# A nanobody against ribosomal protein bS20

The target was bS20, a protein of the small ribosomal subunit of Finegoldia magna.

Target sequence: MANIKSAIKRIDVTKLETARNKSKKSAIKTFIKKFEAAIEKNDKEDATKLFNLATKKIDQAASKNTISKNSAAKKISRMAKELNKLA

Starting nanobody: EVQLVESGGGTVQPGGSLRLSCEVSGTGFTIIAMGWDRQAPGKQRELVATIYPGGYKKYADSVKGRFAISRDKDKNTVYLEMNNLKPEDTAVYYCDVRTVPESDDEMYYSWGQGTQVTVSS

Predicted starting complex, target first:
């Protein structure tokens, strides 16, 4: 009998977007594009800095329900995988 | 599946220090955040600290400047260094991990059994 408890949490998007939320989503996309450019240049130092900045913005948006927590998780997961592949 | 093993809890005097550790094991997922929650008797569970894969860290206001979270990337181990402990830090501390399985796009939240931290004279 396992003593470790795990909880599975599914997060749905339930809020209407506002103009402010749309602007914040656009800023997140911009940081992600910069991160992808750093990945393409094989610049691990710059990519790590941009990943951290993007992660902060994504986490802040999720905390304010600007984006869903599941959408935030997907964005972070994709960037983390790309960063791990860099030599 | 995700397995979490917590350690490092105990009893200390006010002003003391403890270091918690949590080893996360398993395959088939990407870890997107690791952290610590705590729950004091009669209180709601609260997030204490979170660390993201690139090193971004986030703390509850009540522990800023006293607690430090860190991660050993090679072992998927997360640590919580707790300094200048106060009686109000007494709680069960839970390691938590957020994952996205390689097979789907959904976030999963897992936590351990918890380790007791007691700050008393």
């Amino acid at each position: 009998m396992a003593n470790i408890k795990s909880a599975i949490k599914r997060i749905d998007v339930t809020k209407l977007e506002t103009a402010r939320n749309k602007s914040k989503k656009s800023a997140i996309k911009t940081f992600i594009k910069k991160f992808e450019a750093a990945i393409e240049k094989n610049d691990k130092e710059d990519a790590t800095k941009l990943f951290n900045l993007a992660t902060k913005k994504i986490d802040q948006a999720a905390s304010k329900n600007t984006i869903s927590k599941n959408s935030a998780a997907k964005k972070i997961s994709r960037m983390a995988k790309e960063l791990n592949k860099l030599a | 599946e995700v397995q979490l093993v917590e350690s490092g809890g105990g009893t200390v005097q006010p002003g003391g220090s403890l270091r918690l550790s949590c080893e996360v094991s398993g395959t088939g997922f990407t870890i997107i955040a690791m952290g610590w929650d705590r729950q004091a008797p009669g209180k709601q569970r609260e997030l204490v600290a979170t660390i993201y894969p690139g090193g971004y860290k986030k703390y509850a206001d009540s522990v800023k400047g006293r607690f430090a979270i860190s991660r050993d990337k090679d072992k998927n181990t997360v640590y919580l260094e707790m300094n200048n402990l106060k009686p109000e830090d007494t709680a069960v501390y839970y390691c938590d991990v957020r994952t996205v399985p390689e097979s789907d796009d959904e976030m999963y939240y897992s936590w351990g059994q918890g380790t007791q931290v007691t700050v008393s004279s």

Residues are numbered sequentially along each chain, without an antibody numbering scheme. The site lay on the target's helices, where F51, T55, A73, I76 and S77 formed an uncharged patch bordered by N52, N70, the acidic D59 and several lysines. The nanobody's CDR2 loop lay mainly along target residues F51 to D59, while CDR1 and CDR3 shared the stretch from N70 to K81.

All structures and effects described here were predicted by computation and may differ from real binding. Each round mutated the working design, meaning the best nanobody up to that point, and was judged against it.

## Round 1: G54->R and Y109->S

G54->R replaced a CDR2 glycine whose backbone hydrogen-bonded to target N52, and Y109->S replaced a CDR3 tyrosine that grazed target S6, A7 and K9. Carrying both mutations, the modelled complex appeared far less stable than the starting one.

The variant had no reliable placement on the target. Arginine may have crowded a close backbone approach, but its effect could not be separated from that of the serine. Neither mutation was kept.

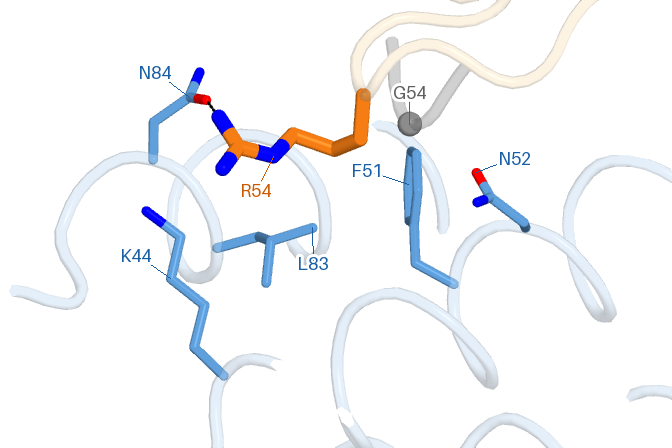
G54->R, with the old residue in gray, the new one in orange and target K44, F51, N52, L83 and N84 in blue. Each close-up shows one of several predicted models, with close polar atoms joined by dashes; the text counts only contacts that most of the models share.

## Round 2: E102->R

E102->R reversed the charge of a CDR3 residue that had no lasting contact with the target. The variant was predicted to keep about the same affinity.

The nanobody shifted on the target, but arginine found no steady partner either, which suggested that charge mattered little here. E102 stayed.

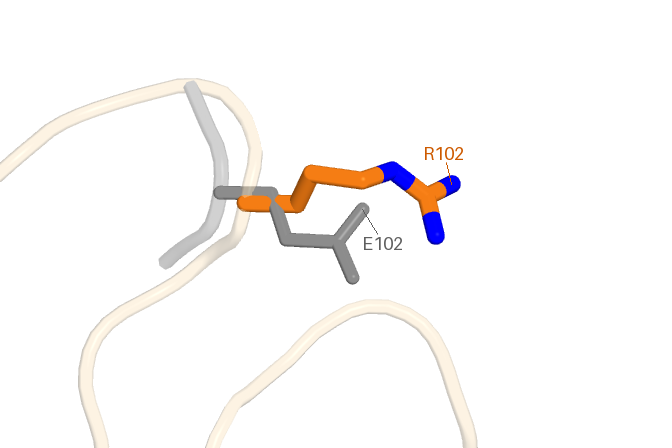
E102->R, with no target residue near enough to draw.

## Round 3: Y56->H

Y56->H changed a CDR2 tyrosine that rested against target N52 and K56 and bonded to N52 through its backbone. The mutation amounted to a large downgrade in predicted binding.

No dependable arrangement of the complex emerged. Histidine's smaller, more polar ring probably covered the asparagine and the hydrocarbon stem of the lysine less well. Tyrosine was retained.

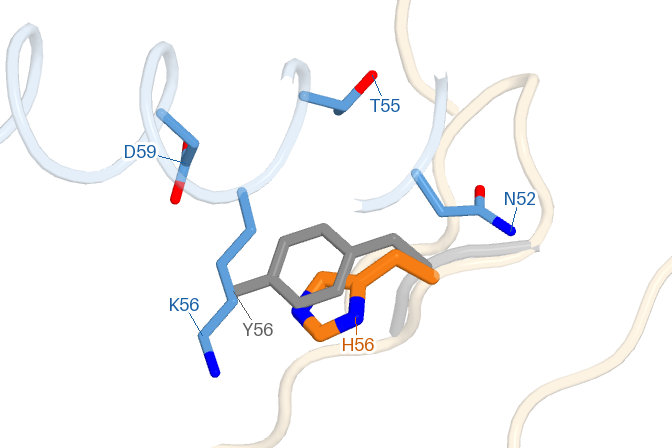
Y56->H, with the variant laid onto the earlier design's pose beside target N52, T55, K56 and D59.

## Round 4: G54->T and S110->F

G54->T put a branched side chain on the glycine that bonded to target N52, while S110->F enlarged a CDR3 residue with no regular target contact. With this pair, the computed complex appeared less stable than that of the working design.

Its contacts were too uncertain to read. Threonine restricts the backbone far more than glycine and may have distorted the CDR2 turn, although the phenylalanine could also have contributed. Both were discarded.

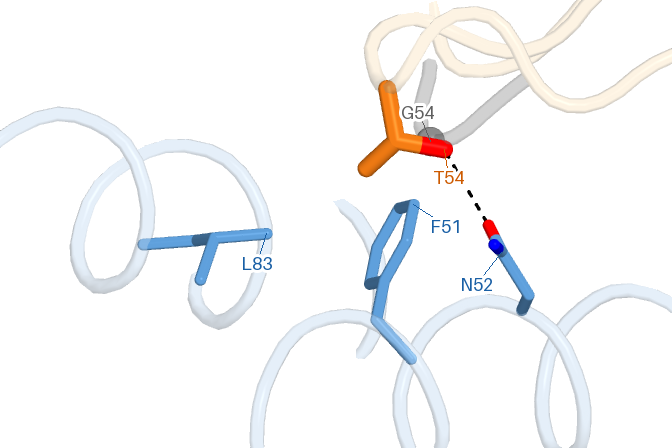
G54->T near target F51, N52 and L83.

## Round 5: M107->W

M107->W replaced a CDR3 methionine that leaned on target A73 and made a backbone hydrogen bond to target N70. The variant was expected to lose affinity.

It could not be positioned with confidence. Methionine can bend to follow a helix surface, whereas the rigid indole may not have fitted while the backbone stayed within reach of N70. The starting sequence remained the working design.

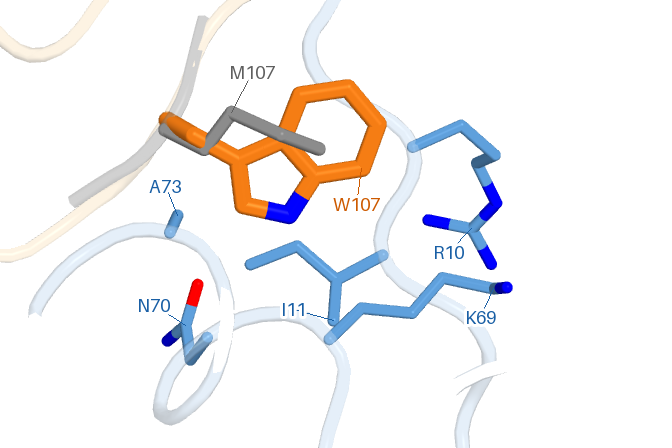
M107->W with target R10, I11, K69, N70 and A73.

## Round 6: Y52->F

Y52->F removed the hydroxyl from a CDR2 tyrosine that lay against target T55, D59 and I76 and hydrogen-bonded to D59. In the prediction, this was an upgrade to binding.

Phenylalanine kept the same neighbors without the hydrogen bond. The nanobody shifted, and its P53 gained contact with target I76. An interfacial hydrogen bond must repay the cost of taking its partners out of water, so this one may have contributed little while preventing a closer nonpolar fit. F52 entered the working design.

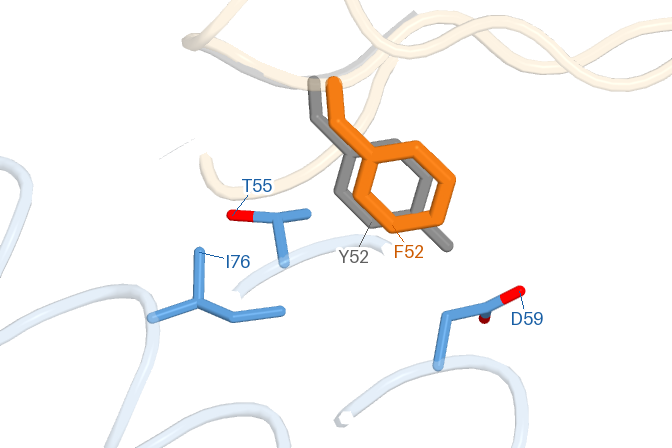
Y52->F against target T55, D59 and I76.

## Round 7: S103->R

S103->R introduced a long, positive side chain at a CDR3 position with no settled target contact. Carrying it, the modelled complex appeared about as stable as before.

Arginine did not engage the target either, so this part of the loop probably faced solvent. The mutation was not carried forward.

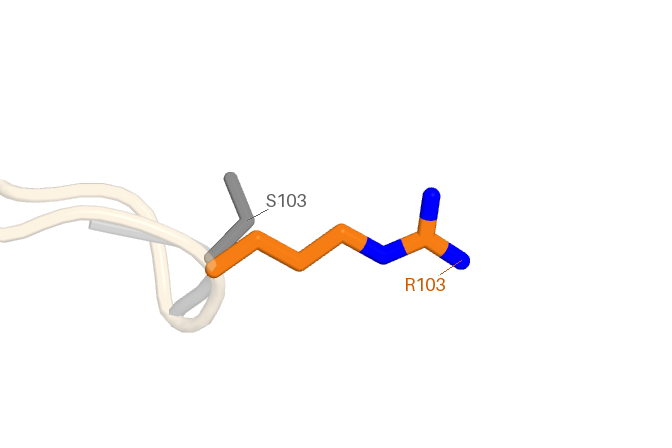
S103->R, with no target residue within drawing range.

## Round 8: D105->Y

D105->Y exchanged a CDR3 aspartate that touched target K74 for a neutral aromatic residue. The variant's predicted affinity was essentially unchanged.

Tyrosine gave up the K74 contact and only brushed target K81. Despite the opposite charges, the pairing of aspartate with lysine had apparently been worth little. D105 stayed in the working design.

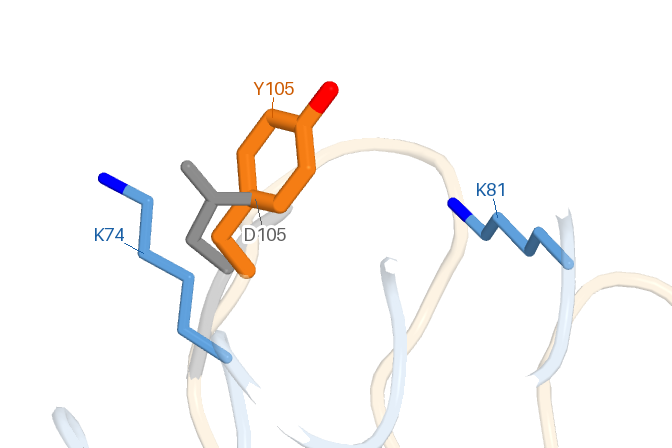
D105->Y with target K74 and K81.

## Round 9: P53->V and M107->W

P53->V replaced the CDR2 proline resting on target F51 and I76, and M107->W again replaced the methionine at target N70 and A73. Together they were a severe downgrade to computed binding.

No trustworthy binding geometry was found. Tryptophan had been unfavorable alone in an earlier background, and losing the proline ring may also have loosened CDR2, though valine was never tested separately. The pair was rejected.

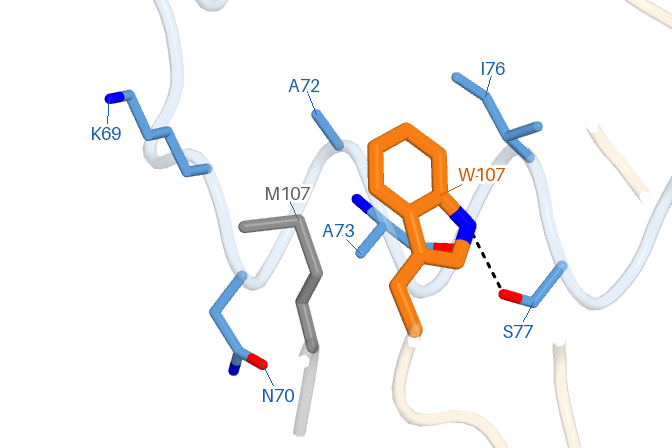
M107->W among target K69, N70, A72, A73, I76 and S77.

## Round 10: I32->G

I32->G removed the CDR1 side chain that sat against target A73, I76 and S77. The variant was predicted to lose much of its affinity.

Its position on the target became uncertain. These target residues lie together on one helix face, and glycine presumably left a gap where a hydrocarbon group had covered them. The mutation was dropped.

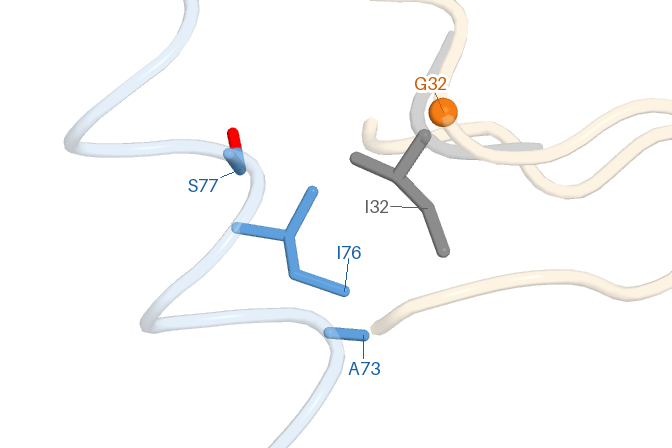
I32->G, with the variant laid onto the earlier design's pose beside target A73, I76 and S77.

## Round 11: T30->L

T30->L substituted a larger, nonpolar residue for the CDR1 threonine touching target S77. With leucine, the modelled complex appeared much less stable.

No new contacts could be assigned reliably. Leucine may have been too bulky for this spot, or poorly matched to a polar edge of the site. T30 was kept.

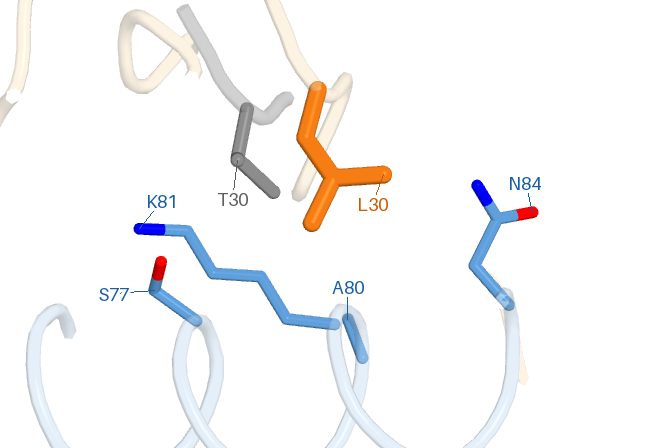
T30->L near target S77, A80, K81 and N84.

## Round 12: F52->R

F52->R put a positive side chain in place of the ring lying on target T55, D59 and I76. It registered as a major downgrade in predicted binding.

The variant lacked a well-defined docking position. Although arginine could in principle pair with D59, it was probably a poor substitute for the aromatic surface that both tyrosine and phenylalanine had offered T55 and I76. F52 remained.

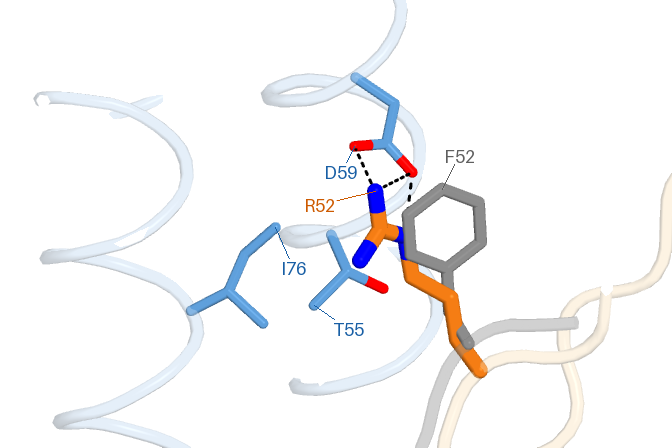
F52->R beside target T55, D59 and I76.

## Round 13: K58->R and R98->Y

K58->R altered the CDR2 lysine that formed a salt bridge with target D59, and R98->Y replaced a CDR3 arginine in glancing contact with the same aspartate. Carrying both, the computed complex appeared far less stable.

Its geometry was unresolved. The pair reshaped one positive group near D59 and removed another, and either change might have upset that arrangement. Neither was adopted.

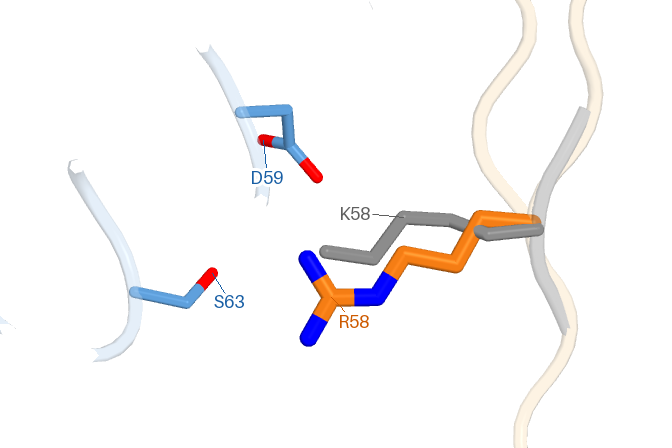
K58->R, with the variant laid onto the earlier design's pose near target D59 and S63.

## Round 14: I32->V

I32->V trimmed one carbon from the CDR1 side chain facing target A73, I76 and S77. The variant was predicted to gain affinity.

Valine touched the same residues, so the contacts alone did not explain the gain. Taken with the glycine result, it suggested a preferred size: enough hydrocarbon to cover the patch, but slightly less than isoleucine supplied. V32 joined F52 in the working design.

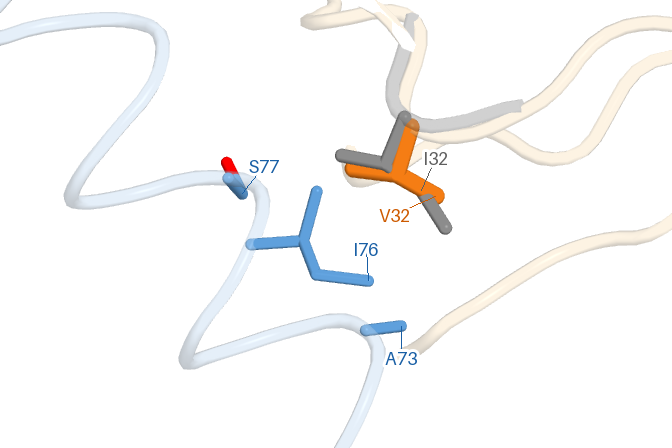
I32->V, with the old binder laid onto the new pose at target A73, I76 and S77.

## Round 15: V100->G

V100->G stripped the side chain from a CDR3 valine that met target A73 and S77. The result was a steep downgrade in modelled binding.

The nanobody had no convincing placement. Its V100 and V32 had covered overlapping parts of one helix face, and glycine likely opened that nonpolar cluster while also making CDR3 more mobile. V100 was retained.

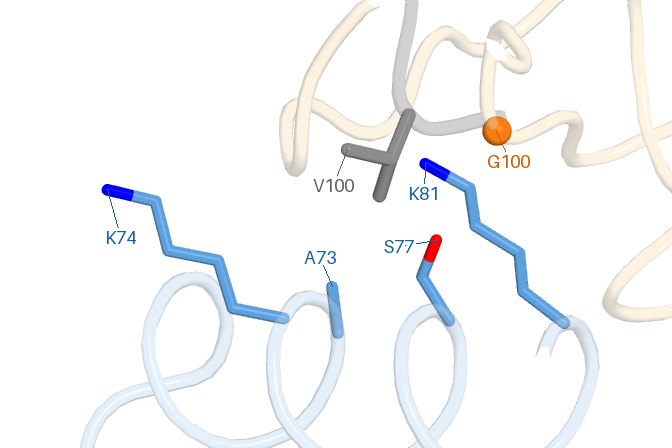
V100->G with target A73, K74, S77 and K81.

## Round 16: V32->I and Y109->L

V32->I restored isoleucine where valine touched target A73, I76 and S77, and Y109->L changed a CDR3 residue that by then had no persistent target contact. With both, the predicted complex appeared less stable.

Isoleucine met the same partners, and leucine found no steady one. The loss agreed with the preference for valine seen in round 14, though a contribution from leucine could not be excluded. The working design was unchanged.

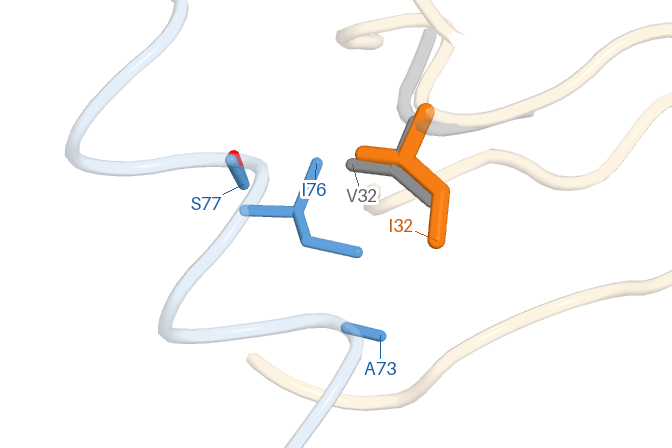
V32->I against target A73, I76 and S77.

## Round 17: G54->P

G54->P placed a rigid ring in the CDR2 turn, where the glycine backbone bonded to target N52. The variant was expected to bind more weakly.

Proline made contact with target F51, N52 and T55, but the backbone hydrogen bonds to N52 from both this position and binder G55 disappeared. The added surface apparently did not compensate. Proline lacks an amide hydrogen and, like the arginine and threonine tried earlier, cannot adopt all the backbone shapes open to glycine. G54 stayed.

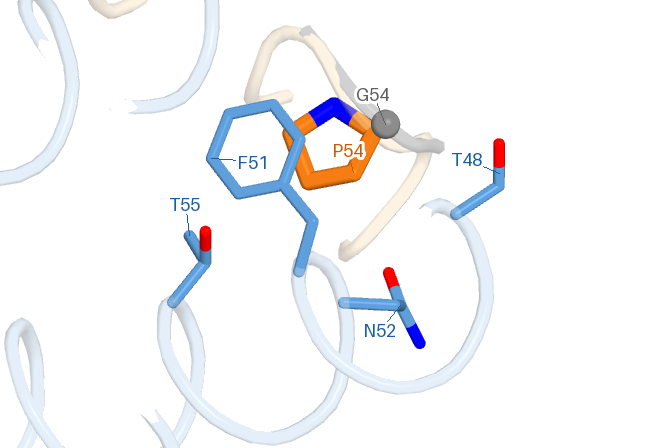
G54->P near target T48, F51, N52 and T55.

## Round 18: D104->G and D105->G

D104->G and D105->G removed adjacent CDR3 aspartates, the first without a steady partner and the second touching target K74. The pair proved an upgrade to predicted binding.

G104 still made no lasting contact, while G105 formed a backbone hydrogen bond to K74. Added flexibility may have let the loop turn its main chain toward the lysine. Removing the charge at 105 with tyrosine had not helped, but the shares of the two glycines could not be separated. Both were kept.

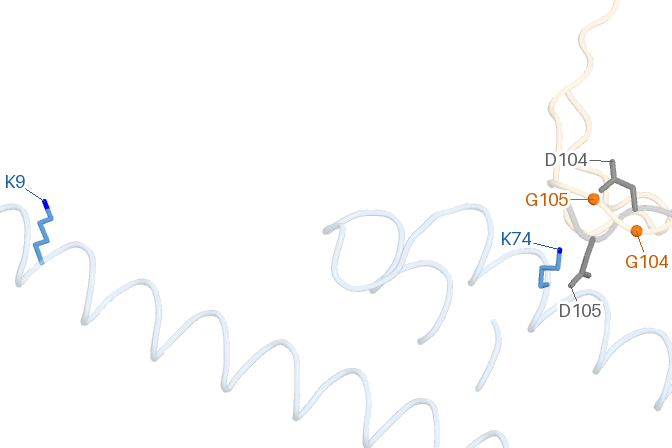
D105->G and D104->G with target K9 and K74.

## The resulting design and the preferences of the site

The best design carried I32->V, Y52->F, D104->G and D105->G. It was predicted to bind far better than the starting nanobody, through a confidently modelled interface.

Final nanobody: EVQLVESGGGTVQPGGSLRLSCEVSGTGFTIVAMGWDRQAPGKQRELVATIFPGGYKKYADSVKGRFAISRDKDKNTVYLEMNNLKPEDTAVYYCDVRTVPESGGEMYYSWGQGTQVTVSS

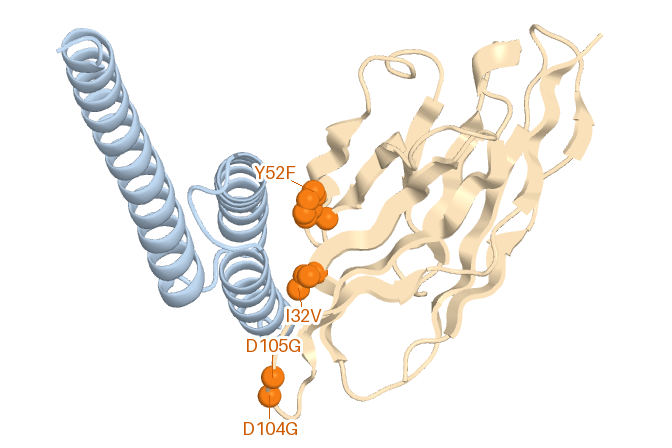
The whole final complex, with the target in pale blue, the binder in pale orange and the side chains that differ from the start as orange spheres.

At the center of the site, the predictions favored closely sized nonpolar side chains. Binder V32 and V100 covered the helix face around target A73 and S77, and valine at 32 outperformed both isoleucine and glycine. Binder F52 offered a plain aromatic ring to target T55 and I76, while the adjacent P53 met target F51, I76 and A80.

Around that center, they favored backbone hydrogen bonds: from binder G54, G55 and Y56 to target N52, from G105 in a flexible glycine pair to target K74, and from M107 to target N70. Binder E106 also bonded to N70, and K58 supplied the salt bridge to target D59. Among the binder side chains tried, the site preferred a small polar threonine at 30, a broad tyrosine ring at 56 and a pliable methionine at 107.

The binder changes to avoid, by these predictions, were glycine at 32 or 100, extra bulk at 30 or 107, arginine at 52, histidine at 56, replacement of G54, and the joint mutation of K58 and R98. Arginine at 102 or 103, where the loop had no steady hold on the target, offered no expected gain.